# A nanobody against an archaeal DprA winged helix domain

The target was a DprA winged helix domain-containing protein from a Thermoprotei archaeon, possibly a single domain of a larger chain.

Target sequence: MIDPLKLLNTLHSLSAVDEARAVSLNQLSRILGVDPRELEEPLHILHAMEYVIIKGTRVYLSELGILKISSTFC

Starting nanobody: QVQLQESGGGLVQPGGSLRLSCAASGRTSGYYARSWFRQAPGKEREFVAVANLRSGRTFYADSVQGRFTVSRDDAKNTVYLQMNSLKPEDTAVYYCAILGSTSDGGFDTYWGQGTQVTVSS

Predicted complex (target, then binder):
Amino acid sequence: MIDPLKLLNTLHSLSAVDEARAVSLNQLSRILGVDPRELEEPLHILHAMEYVIIKGTRVYLSELGILKISSTFC
Amino acid sequence: QVQLQESGGGLVQPGGSLRLSCAASGRTSGYYARSWFRQAPGKEREFVAVANLRSGRTFYADSVQGRFTVSRDDAKNTVYLQMNSLKPEDTAVYYCAILGSTSDGGFDTYWGQGTQVTVSS
């Protein structure tokens, strides 16, 4: 399983901060070098805690997700 | 140091209802997401429902949307899964999970032991 915090940081690095900039699961799996199925659990954690918003096969950071990154790495 | 206890499983006829409970104990501060998963024999564990206790929002898998409802009793630190209009394909072991942030910025998950739900005539 990919560390959910690493996935959060990857979305931020890609500027996936709104629906227009949302990234696909396939794009994320290629960037991270993992099978798309390895993203399922970390995405569930982030989604359940409302750090990401999922639209079909695309995902982006919520406002809480952006704040989480700022509070963790500042 | 979080313990979860599921209960409420059993045998029910198609079209019937059950209510599952997931009582949490221990240090649950910061663990504000509660999830339900299920696993049928020979299949991968699948998402069923989640409640975010901070925002009050809930999300459901498409296969249970409109039939299952998550509710909570904060005084008992318990979440429930109300399952209506049950179908044979709902037969599985149901697991609850509690999710939260750790103090060093990471994430943590605790799982219950599971409760069997069987939908059969």
């Amino acid at each position: 399983m990919i560390d959910p915090l690493k996935l959060l940081n990857t979305l931020h690095s890609l500027s996936a901060v709104d629906e227009a900039r949302a990234v696909s699961l396939n794009q994320l799996s290629r960037i991270l070098g993992v099978d798309p199925r390895e993203l399922e659990e970390p995405l569930h954690i982030l989604h359940a805690m409302e750090y990401v918003i999922i639209k079909g096969t695309r995902v982006y950071l919520s406002e809480l997700g952006i704040l989480k990154i700022s509070s963790t790495f500042c | 140091q979080v313990q979860l206890q599921e209960s409420g499983g059993g045998l029910v006829q198609p079209g019937g209802s059950l209510r599952l409970s997931c009582a949490a104990s221990g240090r649950t501060s910061g663990y504000y997401a509660r999830s339900w998963f299920r696993q049928a024999p020979g299949k991968e564990r699948e998402f069923v429902a989640v409640a975010n206790l901070r925002s009050g929002r809930t999300f459901y898998a498409d296969s249970v949307q409109g039939r299952f409802t998550v509710s909570r009793d904060d005084a008992k630190n318990t979440v429930y899964l109300q399952m209506n209009s049950l179908k044979p394909e709902d037969t599985a072991v149901y697991y609850c999970a509690i999710l939260g942030s750790t103090s060093d910025g990471g994430f943590d998950t605790y799982w219950g032991q599971g409760t069997q739900v069987t939908v059969s005539s």

The site centred on a helical stretch of the target from Glu41 to Met49 and the loop residues Glu50 and Tyr51, with Pro4, Leu5 and Lys68 on nearby helices. Numbering here runs sequentially along each chain and follows no antibody scheme.

All structures were computed, and every change in binding reflects a model's assessment of the predicted interface, with nothing measured. Each design made substitutions in the nanobody and was compared with the parent sequence, meaning the best one so far.

## CDR3 and the Met49 patch

We begin with Phe107 to Ile in CDR3. The phenylalanine had rested against the target's Pro4, Leu5, Leu46, Met49, Tyr51 and Lys68. The substitution was predicted to be advantageous, and it was carried forward. Isoleucine kept only Pro4, Met49 and Tyr51, while the binder's Thr109 reached the target's Ile45. Perhaps a compact hydrophobic side chain let the loop settle more comfortably, even though it touched less.

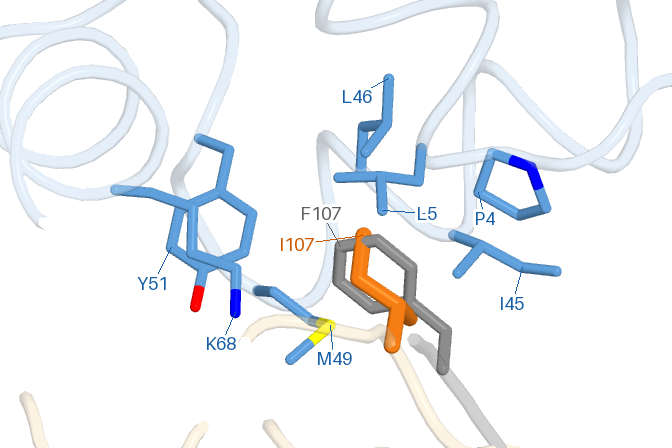
Phe107 to Ile near the target's Pro4, Met49 and Tyr51, with the old side chain gray, the new one orange and target residues blue. The close-ups each come from a single predicted structure, whose polar contacts are dashed; the text goes by what most predictions agree on, which may be fewer bonds.

Next came Leu99 to Met, where leucine had packed on the target's Ile45 and Met49. The prediction was that this helped, so it joined the parent sequence. Methionine kept both partners, the binder's Ala33 gained Met49, and Thr109 let go of Ile45. An unbranched, flexible chain may have fitted this hydrophobic patch more closely.

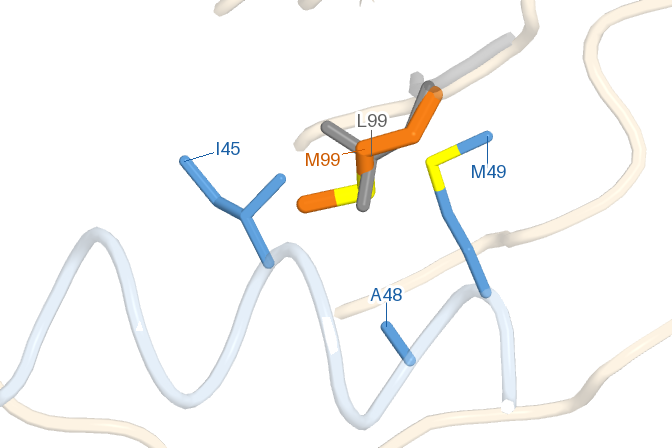
Leu99 to Met beside the target's Ile45, Ala48 and Met49.

Phe59 to Asn was then combined with Ser101 to Asp. Phe59 had touched the target's His47 and Glu50, and Ser101 had hydrogen-bonded to its Tyr51 and Lys68. Together they were predicted to be advantageous, and both were kept. Asn59 retained His47, while Asp101 held Tyr51 and formed a salt bridge with Lys68. That charge pairing plausibly outweighed two lost framework contacts, although neither substitution was tested alone.

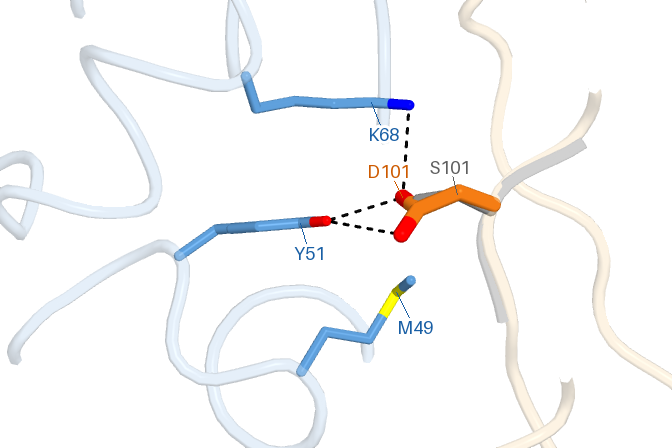
Ser101 to Asp beside the target's Met49, Tyr51 and Lys68.

The following design paired Asp101 to Lys with Ile107 to Asp. The aspartate had bonded to the target's Tyr51 and Lys68, and the isoleucine lay on Met49 and Tyr51. This was predicted to be severely damaging, and the parent sequence stayed. No reliable binding arrangement emerged. A positive charge facing Lys68, or a carboxylate on a hydrophobic patch, could each have been responsible.

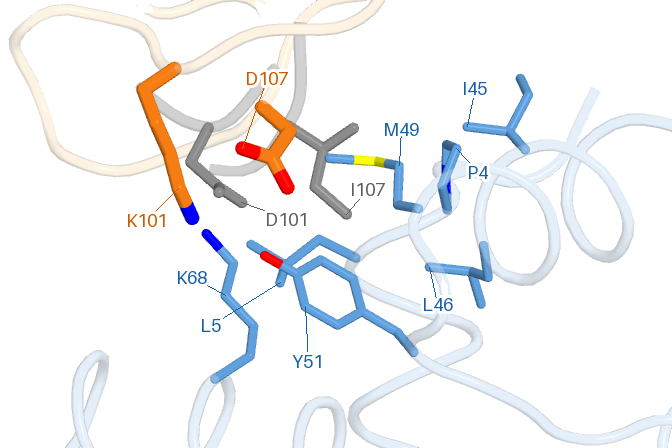
Asp101 to Lys and Ile107 to Asp, laid onto the parent's pose, near the target's Met49, Tyr51 and Lys68.

## CDR1 and CDR2 at the end of the helix

In CDR1, Tyr32 packed on the target's Met49 and hydrogen-bonded to its Tyr51. Changing Tyr32 to His was predicted to be harmful and was dropped. Histidine made no lasting contact, and the binder's Ala33 and Ile107 both lost Met49. The smaller ring probably could not span the two target residues, which loosened the packing around it.

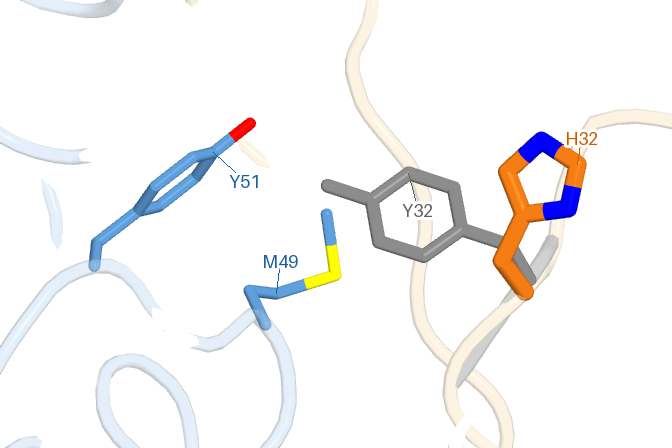
Tyr32 to His beside the target's Met49 and Tyr51.

What about Tyr32 to Phe, together with Gly100 to Asp? The tyrosine had those same two partners, while the glycine only grazed the target's Met49. The pair was predicted to be damaging and was set aside. Phe32 kept Met49 but had no hydroxyl for Tyr51, and Asp100 remained marginal. The binder's Arg54 picked up Tyr51 as Ile107 lost it. The missing hydroxyl was a likely cost, though the added charge may have contributed.

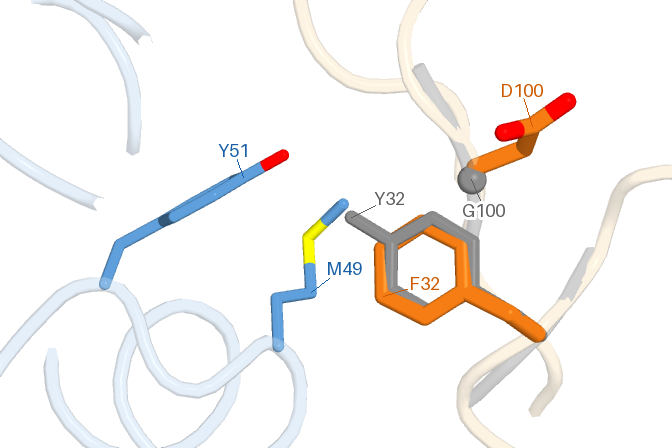
Tyr32 to Phe and Gly100 to Asp near the target's Met49 and Tyr51.

Over in CDR2, Ser55 to Asp replaced a hydrogen-bond partner of the target's Glu50. The predicted harm was large, so serine remained. The nanobody adopted a different pose, in which Asp55 had no stable contact. Repulsion between the two carboxylates was the natural suspect.

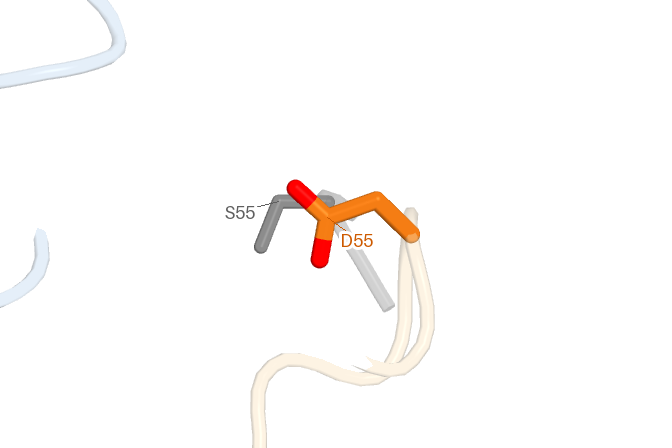
Ser55 to Asp, with the parent laid onto the variant's pose and no target residue near enough to draw.

Nearby, Asn52 to Phe changed a residue that hydrogen-bonded to the backbone of the target's Ala48 and touched Glu50. It was predicted to be highly damaging and went no further. The ring lay against His47, Ala48 and Glu50, but the backbone bond vanished, along with the binder's Tyr32 bond to Tyr51 and its Arg57 salt bridge to Glu50. Extra packing apparently could not replace this polar network.

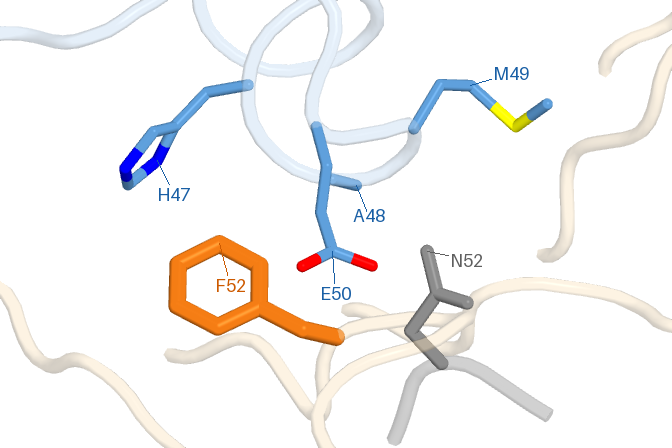
Asn52 to Phe among the target's His47, Ala48, Met49 and Glu50.

## Around Lys68 and Glu50

Asn59 to Gln arrived with Asp101 to Gly. Asn59 had touched the target's His47, and Asp101 had engaged Tyr51 and Lys68. Predicted to be very harmful, the combination was discarded. Gln59 still touched His47, but Gly101 merely brushed Met49 and Lys68, and the binder's Arg54 lost its bond to the Met49 backbone. Removing the carboxylate seemed the likelier cause, though this design could not separate the two.

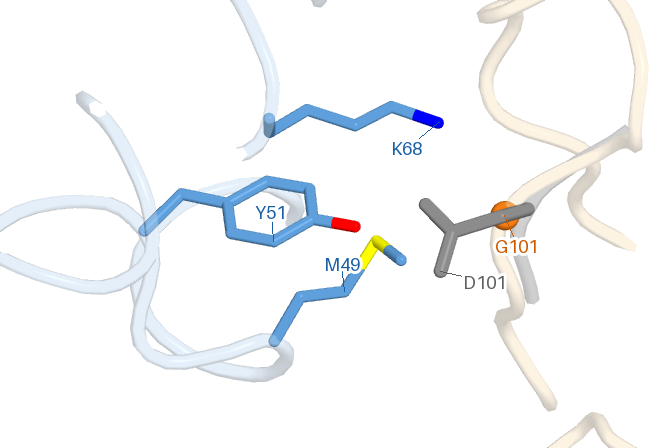
Asp101 to Gly beside the target's Met49, Tyr51 and Lys68.

Another design joined Tyr32 to Trp with Gly106 to Phe. Tyr32 had spanned the target's Met49 and Tyr51, and the Gly106 backbone had hydrogen-bonded to Lys68. The predicted effect was harmful, and neither was kept. Trp32 packed on Met49 without bonding to Tyr51, while Phe106 traded Lys68 for Leu5. Again the tyrosine's hydrogen bond may have been missed, but the bulk at 106 could also have mattered.

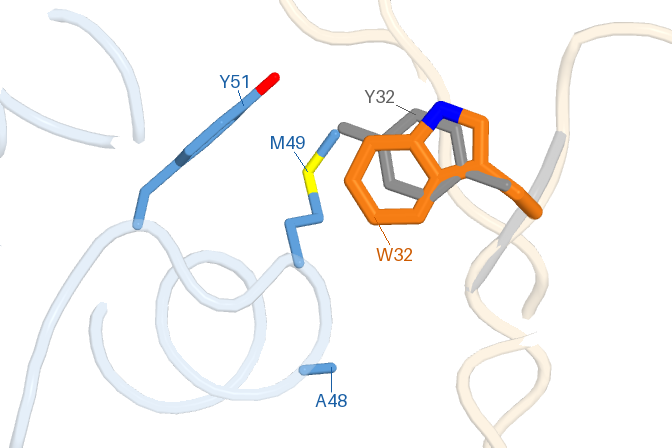
Tyr32 to Trp beside the target's Ala48, Met49 and Tyr51.

Gly106 to Glu then changed that backbone partner of the target's Lys68 on its own. It was predicted to be tolerated, with no gain, so the parent sequence stood. Glu106 lost the bond and sat near the target's like-charged Asp3, while the binder's Ile107 gained Pro4 and Leu5. These effects may have cancelled, and the bond at 106 looked dispensable.

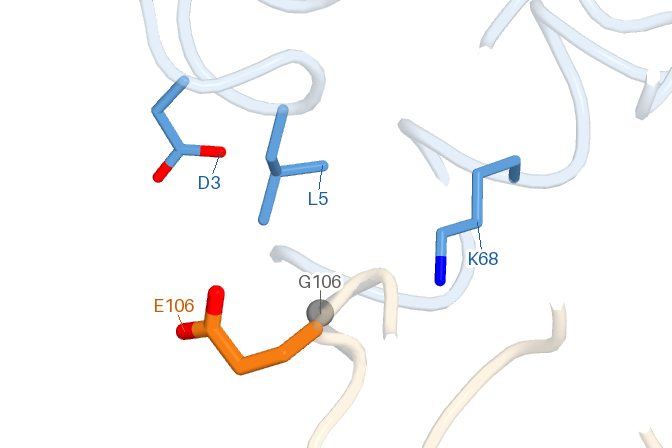
Gly106 to Glu near the target's Asp3, Leu5 and Lys68.

Back in CDR2, Arg57 formed a salt bridge with the target's Glu50. Arg57 to His was predicted to be harmless, though no improvement, and arginine stayed. Histidine hydrogen-bonded to Glu50 instead, suggesting that a full positive charge was unnecessary here.

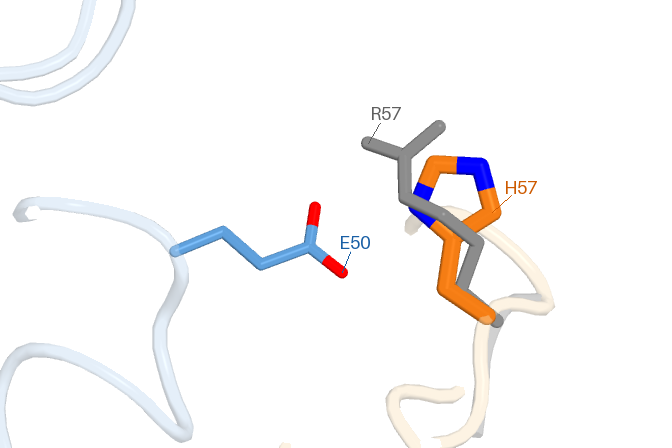
Arg57 to His beside the target's Glu50.

Tyr32 to Phe returned, this time with Gly105 to Pro. Tyr32 had contacted the target's Met49 and Tyr51, and the Gly105 backbone had bonded to Lys68. This design was predicted to be strongly damaging and was rejected. Phe32 kept only Met49, and Pro105 lay against Leu5 and Thr72 without the Lys68 bond. The drop exceeded that of the earlier Phe32 design, hinting that rigid proline distorted the loop, although it was never tested alone.

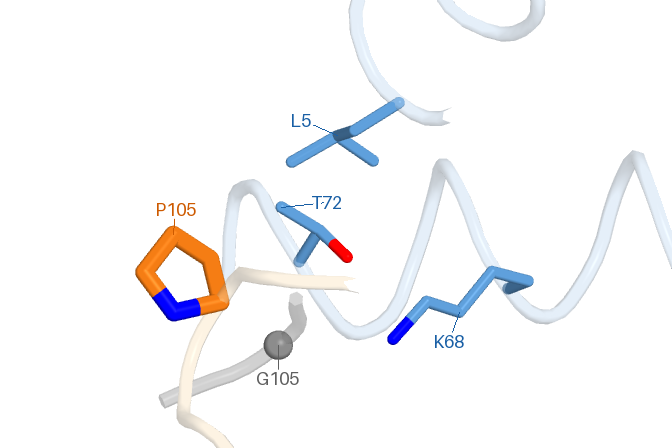
Gly105 to Pro near the target's Leu5, Lys68 and Thr72.

## The helix face and its rim

Ala33 sat against the target's Ala48 and Met49. For Ala33 to Val, the prediction was harmful, and alanine was retained. Valine had the same partners, so the contacts did not explain the result. The space may simply have been too tight for a branched side chain.

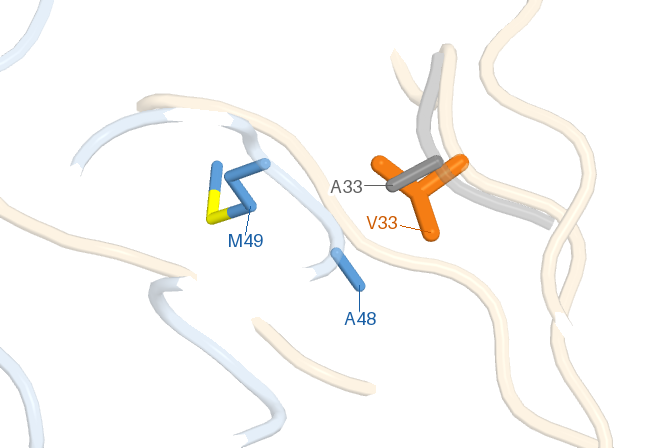
Ala33 to Val against the target's Ala48 and Met49.

Arg57 to Lys was tried with Met99 to Tyr. Arg57 had paired with the target's Glu50, and Met99 had covered Ile45 and Met49. The two were predicted to be very damaging and were abandoned. Lys57 scarcely reached Glu50, and Tyr99 added Ala48 to its contacts. The binder also lost the Arg45 salt bridge to Glu41 and the Arg54 bond to Met49. Since position 57 had accepted histidine, crowding by the tyrosine ring was the more plausible, though unproven, cause.

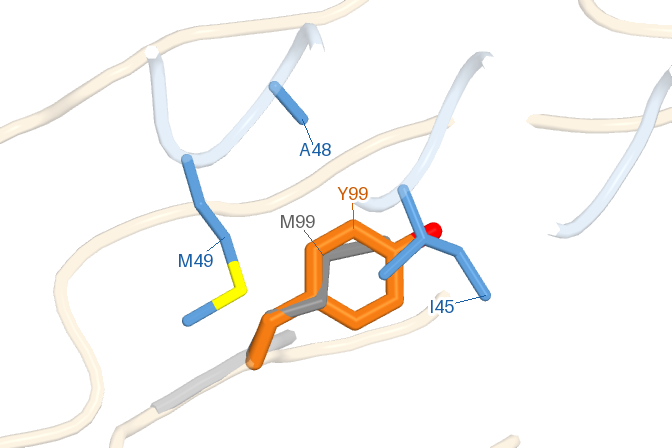
Met99 to Tyr against the target's Ile45, Ala48 and Met49.

Then came Tyr32 to Gly with Ser55 to Leu, replacing the partner of the target's Met49 and Tyr51 and a hydrogen-bond donor to its Glu50. The design was predicted to do great harm and was not kept. Gly32 lost steady contact, and the binder's Ala33 and Ile107 slipped off Met49. Leu55 touched Glu50 and Leu64 without a hydrogen bond. Both losses probably counted.

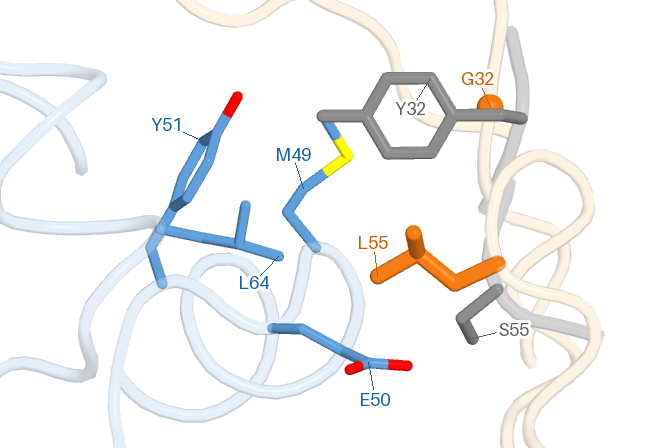
Tyr32 to Gly and Ser55 to Leu near the target's Met49, Glu50, Tyr51 and Leu64.

Arg57 to Ser put a short side chain in place of the one bridging to the target's Glu50. This was predicted to be tolerated, leaving the parent sequence unchanged. Serine hardly contacted Glu50, so the bridge seemed to add little, perhaps because Asn52 and Ser55 already engaged that residue.

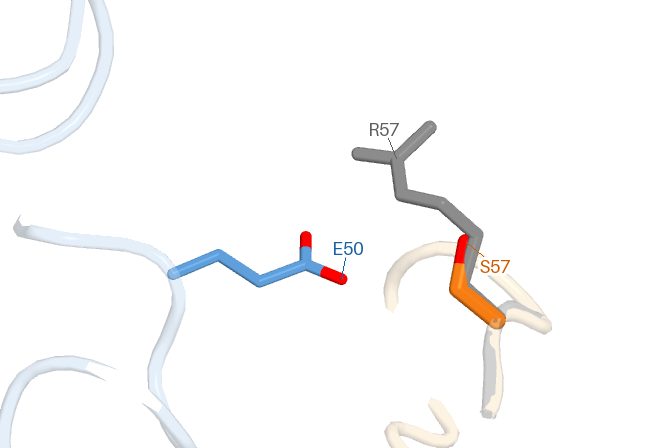
Arg57 to Ser beside the target's Glu50.

Asp101 to Glu lengthened the side chain that bonded to the target's Tyr51 and Lys68. It was predicted to be harmful, so aspartate stayed. Glutamate kept both bonds and also packed on Lys68, while the binder's Gly106 lost its bond there and Ile107 gained Pro4. The contacts offered no clear explanation, but the extra methylene may have nudged the loop out of position.

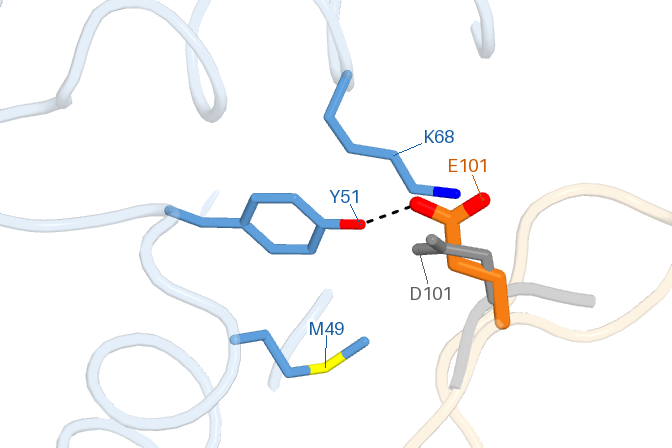
Asp101 to Glu beside the target's Met49, Tyr51 and Lys68.

## The whole interface

The best design carried Phe59 to Asn, Leu99 to Met, Ser101 to Asp and Phe107 to Ile. It was predicted to be a large improvement on the start, with a confidently modelled interface.

Final nanobody: QVQLQESGGGLVQPGGSLRLSCAASGRTSGYYARSWFRQAPGKEREFVAVANLRSGRTNYADSVQGRFTVSRDDAKNTVYLQMNSLKPEDTAVYYCAIMGDTSDGGIDTYWGQGTQVTVSS

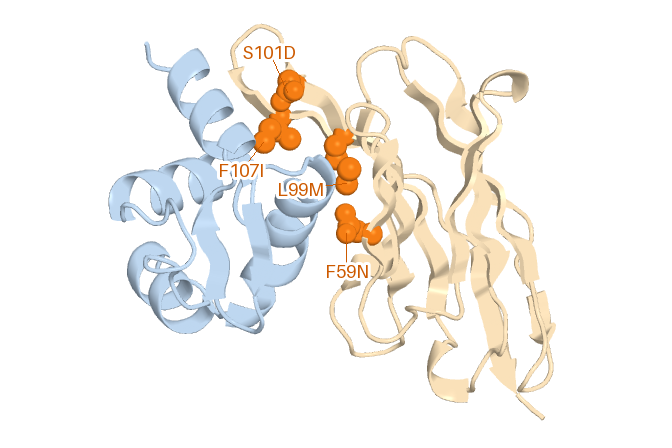
The final complex, with the target pale blue, the binder pale orange and side chains that differ from the start as orange spheres.

So what did this target want? Over its Ile45, Ala48 and Met49, the predictions favored closely fitted hydrophobic side chains: alanine at binder position 33, methionine at 99 and isoleucine at 107. At the target's Tyr51 and Lys68, they favored tyrosine at 32, offering both a ring and a hydroxyl, and a short acid at 101, with glycine left at 105. Around the Ala48 backbone and Glu50, they favored small, neutral hydrogen-bonding residues, Asn52 and Ser55. Binder positions 57 and 106 had some freedom, and the framework contacts with the target's Glu41 and His44 were never directly tested.

The predictions argued against an acid at 55, extra bulk at 33 or 52, and a longer acid at 101. Less certainly, because these came in pairs, they disfavored an aromatic ring at 99, lysine or glycine at 101, proline at 105 and a charge at 107. Throughout, they favored side chains of the right size and polarity over those that simply touched more of the target.